The starting design is a 65-residue, three-helix minibinder directed at a PhnB-like domain-containing protein from Bacillota.

Target sequence: MAVDVFINFNGNCREAVEFYAEVFQTEKPQIMFFGDTPPDPEFPIADEAKNLVMYTSLNINGSNVMFSDTFPGMTFTIGNNISLTISSKNIDEIKSLFNKLKEGGTVGMELQETFWSKCYGNVTDKFGIGWQFSYINE

Starting binder sequence: SEEEMKRAVFNKAQELMDFLNSLPDDGENKKRKKQTKAVVVQILKYLIEQGMVDESKELLKEVLQ

All structures and binding outcomes described here are computed, not measured.

The binder's first helix lies against target strand residues, with hydrogen bonds from its Glu4 to target Asn64 and from its Lys12 to target Ser68. It also covers target loop residues Met54, Tyr55, Phe71 and Met74. The second helix runs along the target stretch from Met32 to Glu48, forming salt bridges from its Arg32 to target Glu48 and from its Lys45 to target Asp40. The third helix places Leu64 against target Phe43.

## Round 1: positions 32, 39 and 41

After p.Arg32Ile, p.Val39Tyr and p.Val41Tyr, the binder is predicted to hold the target more loosely than the starting design, which remains the running best. Both tyrosines add contacts, including a hydrogen bond from binder Tyr41 to target Asp40. Binder Ile32, however, gives up the arginine's links to target Glu48 and Pro72. The separate effects are unresolved, but the added contacts bring no net benefit.

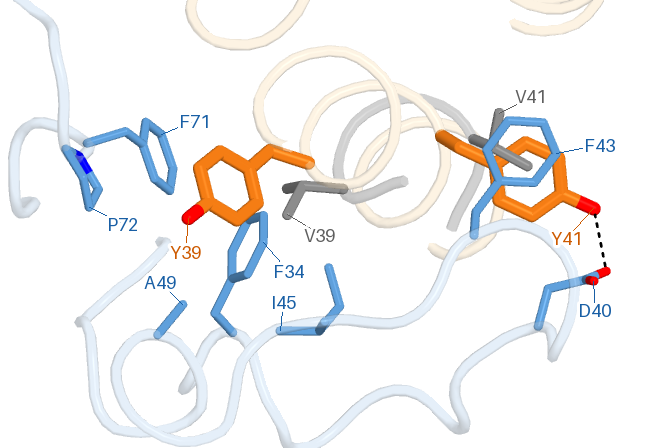
Substitutions p.Val39Tyr and p.Val41Tyr, with old side chains in gray, new ones in orange and target residues, including Phe34, Asp40 and Phe71, in blue. These views use one predicted model apiece and draw its polar contacts as dashes; a bond that most other predictions lack is treated as absent in the text.

## Round 2: positions 15, 39 and 43

The p.Glu15Trp, p.Val39Leu and p.Ile43Asn variant loses a great deal of predicted affinity. Binder Trp15 reaches target Thr70, but binder Leu39 loses target Ile45, and binder Asn43 only grazes target Met54, where isoleucine sits firmly. Placing a polar amide on this hydrophobic patch is one plausible cost.

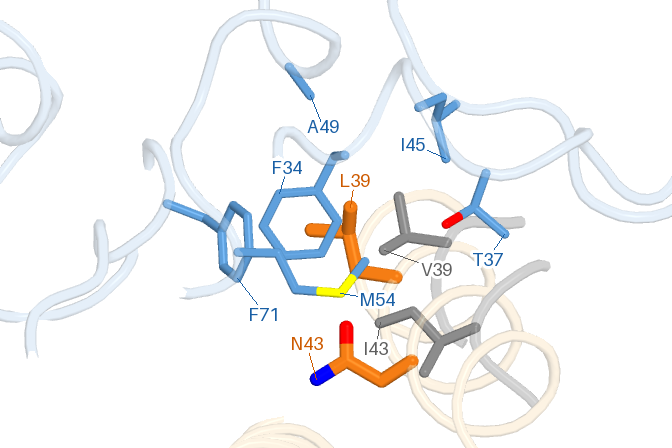
Substitutions p.Val39Leu and p.Ile43Asn with target Phe34, Ile45, Met54 and Phe71.

## Round 3: positions 4, 9 and 36

Introducing p.Glu4Asn, p.Val9Tyr and p.Thr36Phe sharply decreases computed affinity. The original residues meet target Asn64, Met54 and Phe71, respectively, whereas the variant cannot be placed reliably on the target. Two aromatic rings replacing small side chains may crowd the interface, but there are no dependable contacts to confirm this.

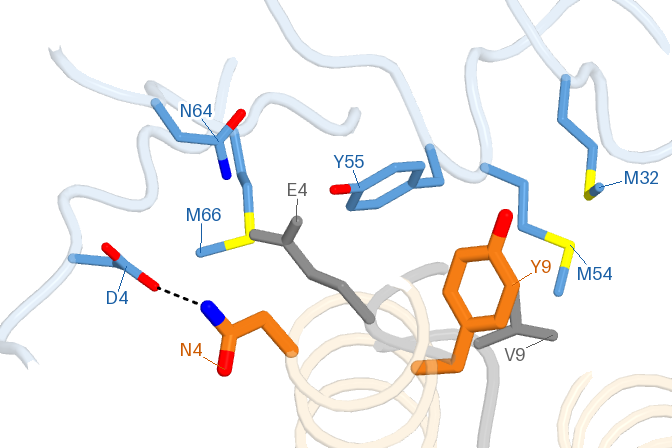
Substitutions p.Val9Tyr and p.Glu4Asn with target Asp4, Met54, Tyr55 and Asn64.

## Round 4: positions 32, 42 and 45

For p.Arg32Phe, p.Gln42Trp and p.Lys45Asn together, modelled binding is far weaker than that of the running best. Both salt bridges, to target Glu48 and Asp40, disappear. Binder Trp42 rests against target Thr37 and Pro38 without the glutamine's hydrogen bonds to target Thr37 and the Phe43 backbone. The combined loss of polar contacts probably contributes.

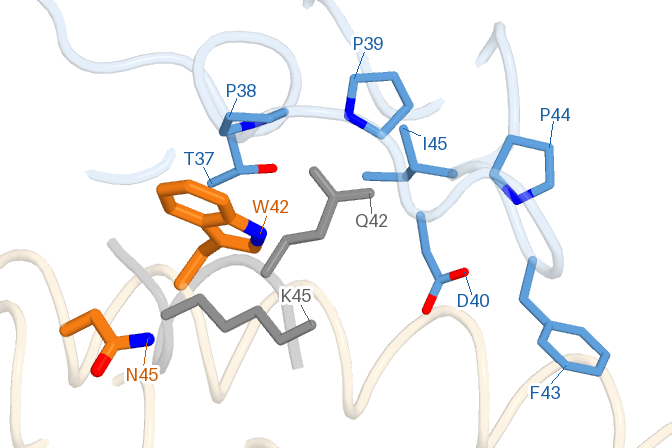
Substitutions p.Gln42Trp and p.Lys45Asn with target Thr37, Pro38, Asp40 and Phe43.

## Round 5: position 32

Predicted affinity after p.Arg32Gln stands above that of the running best, and the substitution is carried forward. Binder Gln32, in the second helix, keeps the hydrogen bond to the backbone of target Pro72 while losing the salt bridge to target Glu48. That bridge appears dispensable, perhaps because a shorter, neutral donor serves the backbone with less loss of flexibility.

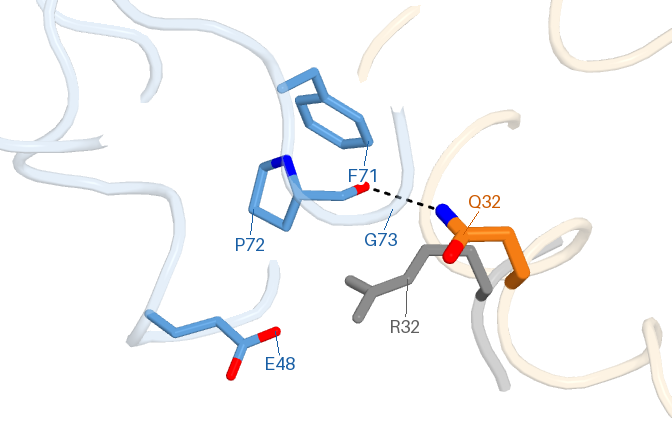
Substitution p.Arg32Gln with target Glu48, Phe71, Pro72 and Gly73.

## Round 6: positions 9, 38 and 43

The combination p.Val9Leu, p.Ala38Met and p.Ile43Asn is classed by prediction as strongly affinity-reducing. In the running best, binder Val9 and Ile43 touch target Met54, and binder Ala38 touches target Phe43. The variant has no trustworthy bound arrangement, so contacts cannot explain the loss. Sharing p.Ile43Asn with round 2 makes that substitution a suspect, although neither round isolates it.

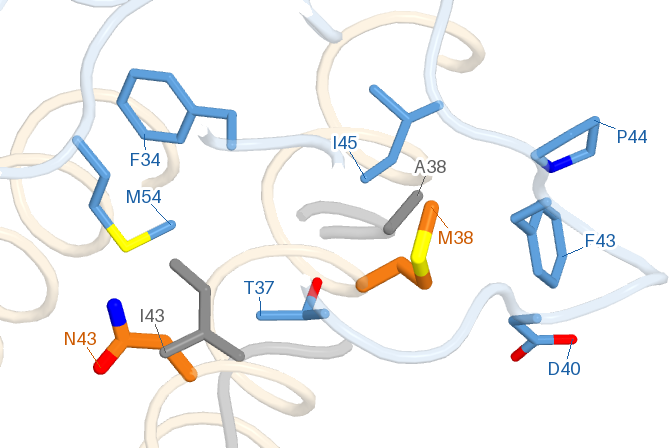
Substitutions p.Ala38Met and p.Ile43Asn with target Phe34, Phe43 and Met54.

## Round 7: positions 33, 42 and 43

After p.Lys33Arg, p.Gln42Arg and p.Ile43Met, the binder is expected to grip the target more tightly than the running best, and all three are retained. Binder Arg42 keeps the hydrogen bond to the target Thr37 side chain and also bonds to the backbone at target Thr37 and Pro38. Binder Met43 adds target Phe34 to the existing Met54 contact.

Arginine's several donors plausibly suit the loop's carbonyls, and flexible methionine the hydrophobic patch, but the credit cannot be divided. Binder position 33 makes no lasting target contact before or after.

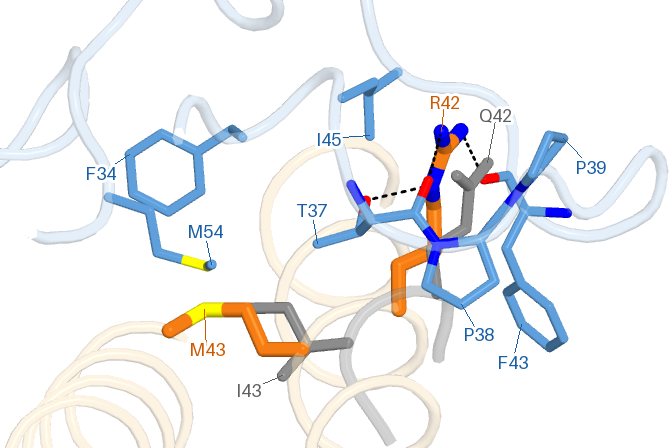
Substitutions p.Gln42Arg and p.Ile43Met with target Phe34, Thr37, Pro38 and Met54.

## Round 8: positions 19 and 36

The p.Phe19Trp and p.Thr36Ile variant roughly keeps its predicted affinity and is not adopted. The larger ring at binder position 19 reaches target Phe71 as well as Gly73 and Met74. Binder Ile36 finds no stable partner, and binder Gln32 loses its bond to target Pro72, so gains and losses may cancel.

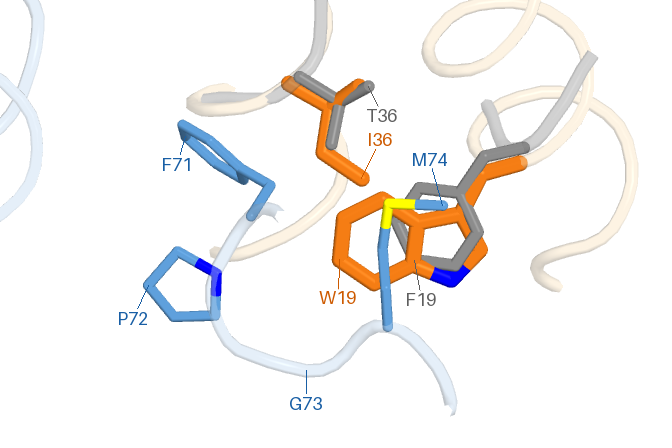
Substitutions p.Phe19Trp and p.Thr36Ile with target Phe71, Pro72, Gly73 and Met74.

## Round 9: positions 32, 46 and 64

Introducing p.Gln32Phe, p.Tyr46Ser and p.Leu64Ile decreases modelled affinity. Binder Phe32 lies on target Pro72 and Gly73, but its ring cannot supply the glutamine's hydrogen bond. Binder Ser46 keeps target Pro38 while losing Met32 and Met54, and binder Ile64 slips off target Phe43. Any of these losses could contribute.

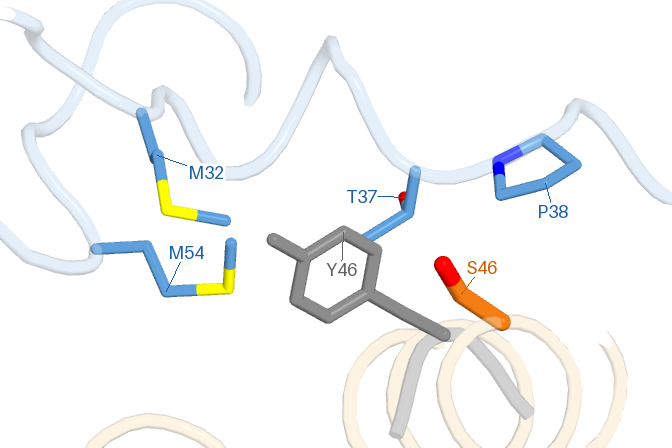
Substitution p.Tyr46Ser with target Met32, Thr37, Pro38 and Met54.

## Round 10: position 9

For p.Val9Ile, computed binding is on par with that of the running best, so valine stays. This first-helix residue keeps target Met54 and Tyr55 and now reaches target Met32. The site seems to accept one extra carbon without rewarding it.

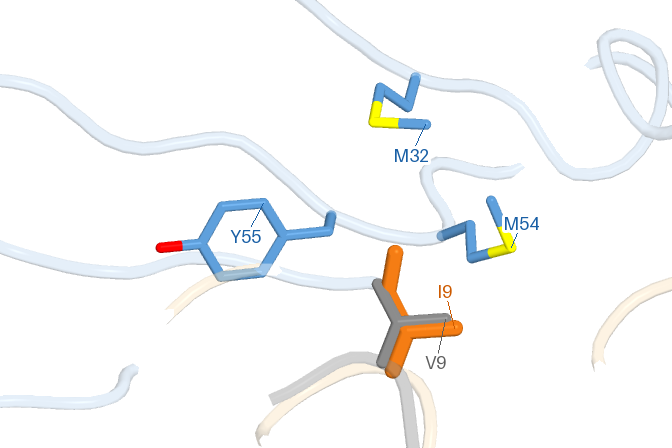
Substitution p.Val9Ile with target Met32, Met54 and Tyr55.

## Round 11: positions 35 and 39

Predicted affinity after p.Gln35Glu and p.Val39Ile stands about level with that of the running best, and neither is kept. Binder Ile39 meets the same target residues as valine: Phe34, Ile45 and Phe71. Binder Glu35 loses the hydrogen bonds to the backbone of target Pro44 and Ala46 and sits near the like charge of target Glu48. The neutral result suggests that those bonds are not essential.

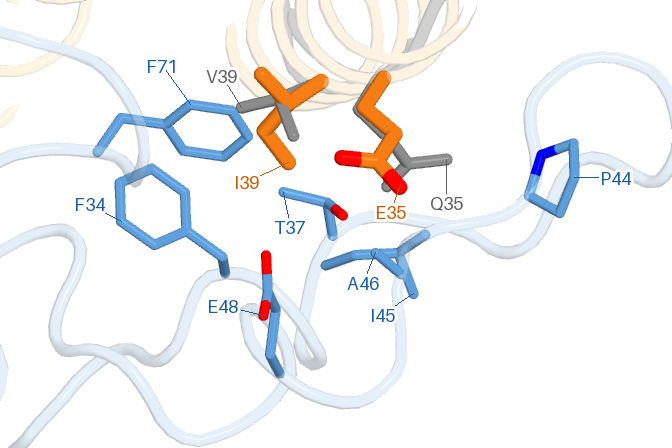
Substitutions p.Gln35Glu and p.Val39Ile with target Phe34, Ile45, Ala46 and Glu48.

## Round 12: positions 9, 19 and 39

The combination p.Val9Arg, p.Phe19Trp and p.Val39Trp is predicted to be affinity-reducing. Binder Trp19 keeps the same partners, and binder Trp39 adds target Met54 and a hydrogen bond to the backbone of target Phe34. Binder residues 5 and 9 both lose target Tyr55. A charge on this hydrophobic surface, or bulk at binder position 39, may disturb the fit.

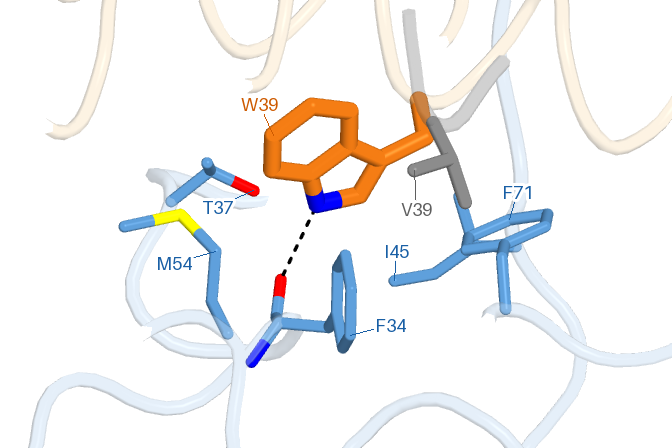
Substitution p.Val39Trp with target Phe34, Ile45, Met54 and Phe71.

## Round 13: positions 35 and 42

After p.Gln35Phe and p.Arg42Phe, the modelled hold on the target is far looser than that of the running best. Both rings find nonpolar partners, including target Phe71 for binder Phe35 and target Phe34 for binder Phe42. Neither can reproduce the original hydrogen bonds to the target loop spanning Thr37 to Ala46, and packing appears to be a poor replacement.

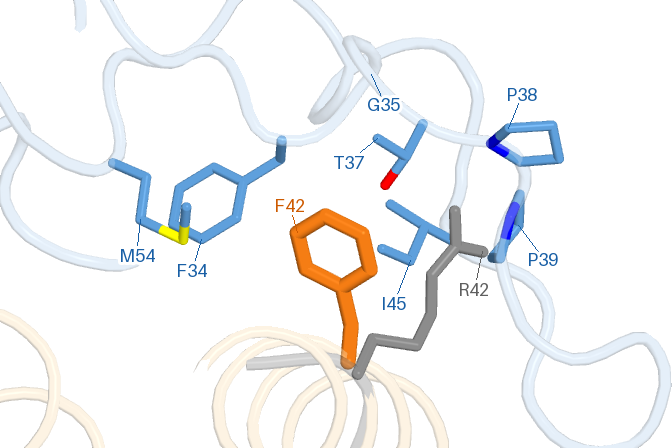
Substitution p.Arg42Phe with target Phe34, Thr37, Pro39 and Ile45.

## Round 14: position 46

The p.Tyr46Trp variant keeps about the same computed affinity and is not carried forward. Tryptophan preserves contact with target Met32, Pro38 and Met54 and adds target Thr37, while binder Arg42 loses its bond to the backbone of target Pro38. Either aromatic side chain seems adequate to cover this surface.

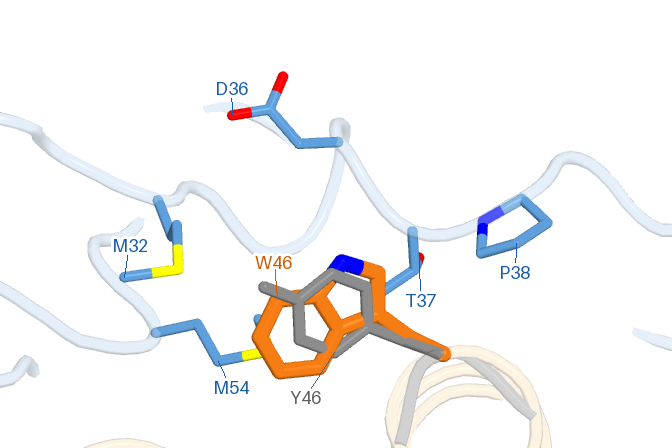
Substitution p.Tyr46Trp with target Met32, Thr37, Pro38 and Met54.

## Round 15: position 5

Introducing p.Met5Arg leaves predicted affinity essentially unchanged, so methionine stays. Binder Arg5, near the start of the first helix, loses target Met32 but still lies against target Tyr55. Arginine's long hydrocarbon stem may partly stand in for methionine.

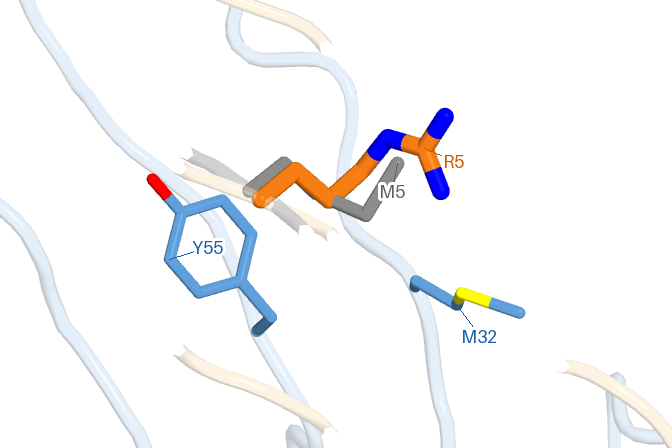
Substitution p.Met5Arg with target Met32 and Tyr55.

## Round 16: position 42

For p.Arg42Ser, modelled binding is weaker than that of the running best. Serine still bonds to the target Thr37 side chain and touches target Ile45. It loses the backbone bonds at target Thr37 and Pro38, along with packing against target Thr37 and Phe43. This single substitution supports a contribution from binder Arg42, probably through its reach and multiple donors.

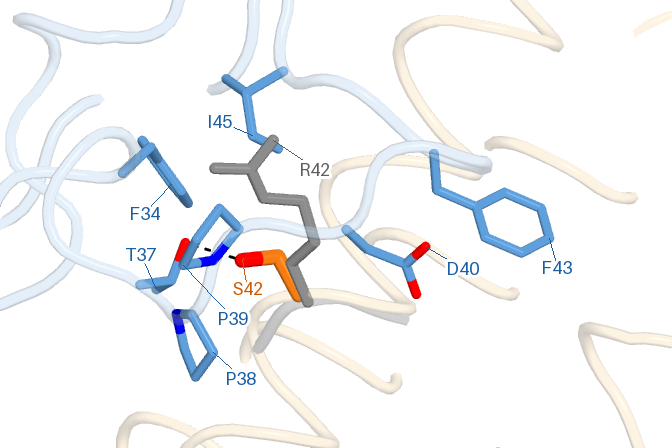
Substitution p.Arg42Ser with target Thr37, Pro38, Phe43 and Ile45.

## Round 17: positions 35 and 39

Predicted affinity after p.Gln35Asn and p.Val39Ala stands above that of the running best, and both are adopted. Binder Asn35 still touches target Ala46 but lacks the glutamine's backbone hydrogen bonds. Binder Ala39 keeps target Phe71 while losing Phe34 and Ile45, and binder Leu16 gains target Met74. These contacts do not readily explain the gain. Smaller side chains may let the helices settle better, but neither substitution is tested alone.

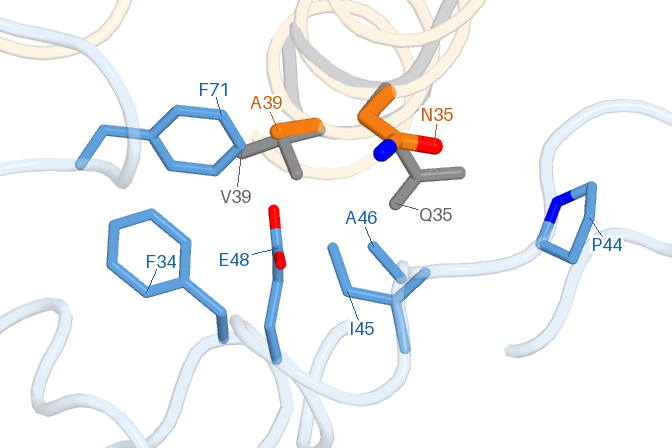
Substitutions p.Gln35Asn and p.Val39Ala with target Phe34, Ile45, Ala46 and Phe71.

## The resulting design

The overall best design carries p.Arg32Gln, p.Lys33Arg, p.Gln35Asn, p.Val39Ala, p.Gln42Arg and p.Ile43Met. Its predicted binding is far stronger than that of the starting design, and its interface is modelled with confidence.

Final binder sequence: SEEEMKRAVFNKAQELMDFLNSLPDDGENKKQRKNTKAAVVRMLKYLIEQGMVDESKELLKEVLQ

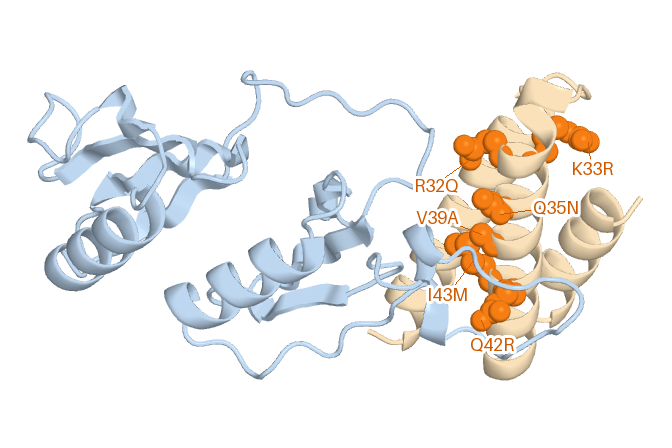
The whole final complex, with the target in pale blue, the binder in pale orange and side chains that differ from the start as orange spheres.

The predictions favor a binder that combines hydrophobic coverage with hydrogen bonds to the backbone of the target's loops. The clearest evidence, from single substitutions, supports glutamine at binder position 32, facing target Pro72, and a long donor such as arginine at binder position 42, facing target Thr37. Grouped substitutions support binder Met43 against target Phe34 and Met54, and the compact pairing of binder Asn35 and Ala39.

Elsewhere on the binder, position 9 accepts valine or isoleucine, position 46 tyrosine or tryptophan, and position 5 methionine or arginine. Binder Lys12 and Lys45 keep polar links to target Ser68 and Asp40, and binder Leu16 and Phe19 cover the target loop from Phe71 to Met74, although none of these four is varied alone.

The predictions disfavor replacing binder Arg42 with serine. They also disfavor combinations that put aromatic rings at binder positions 32, 39 or 42, asparagine at 43, serine at 46, or tyrosine or arginine at 9. On this target, they give no reason to enlarge a side chain simply to add contacts.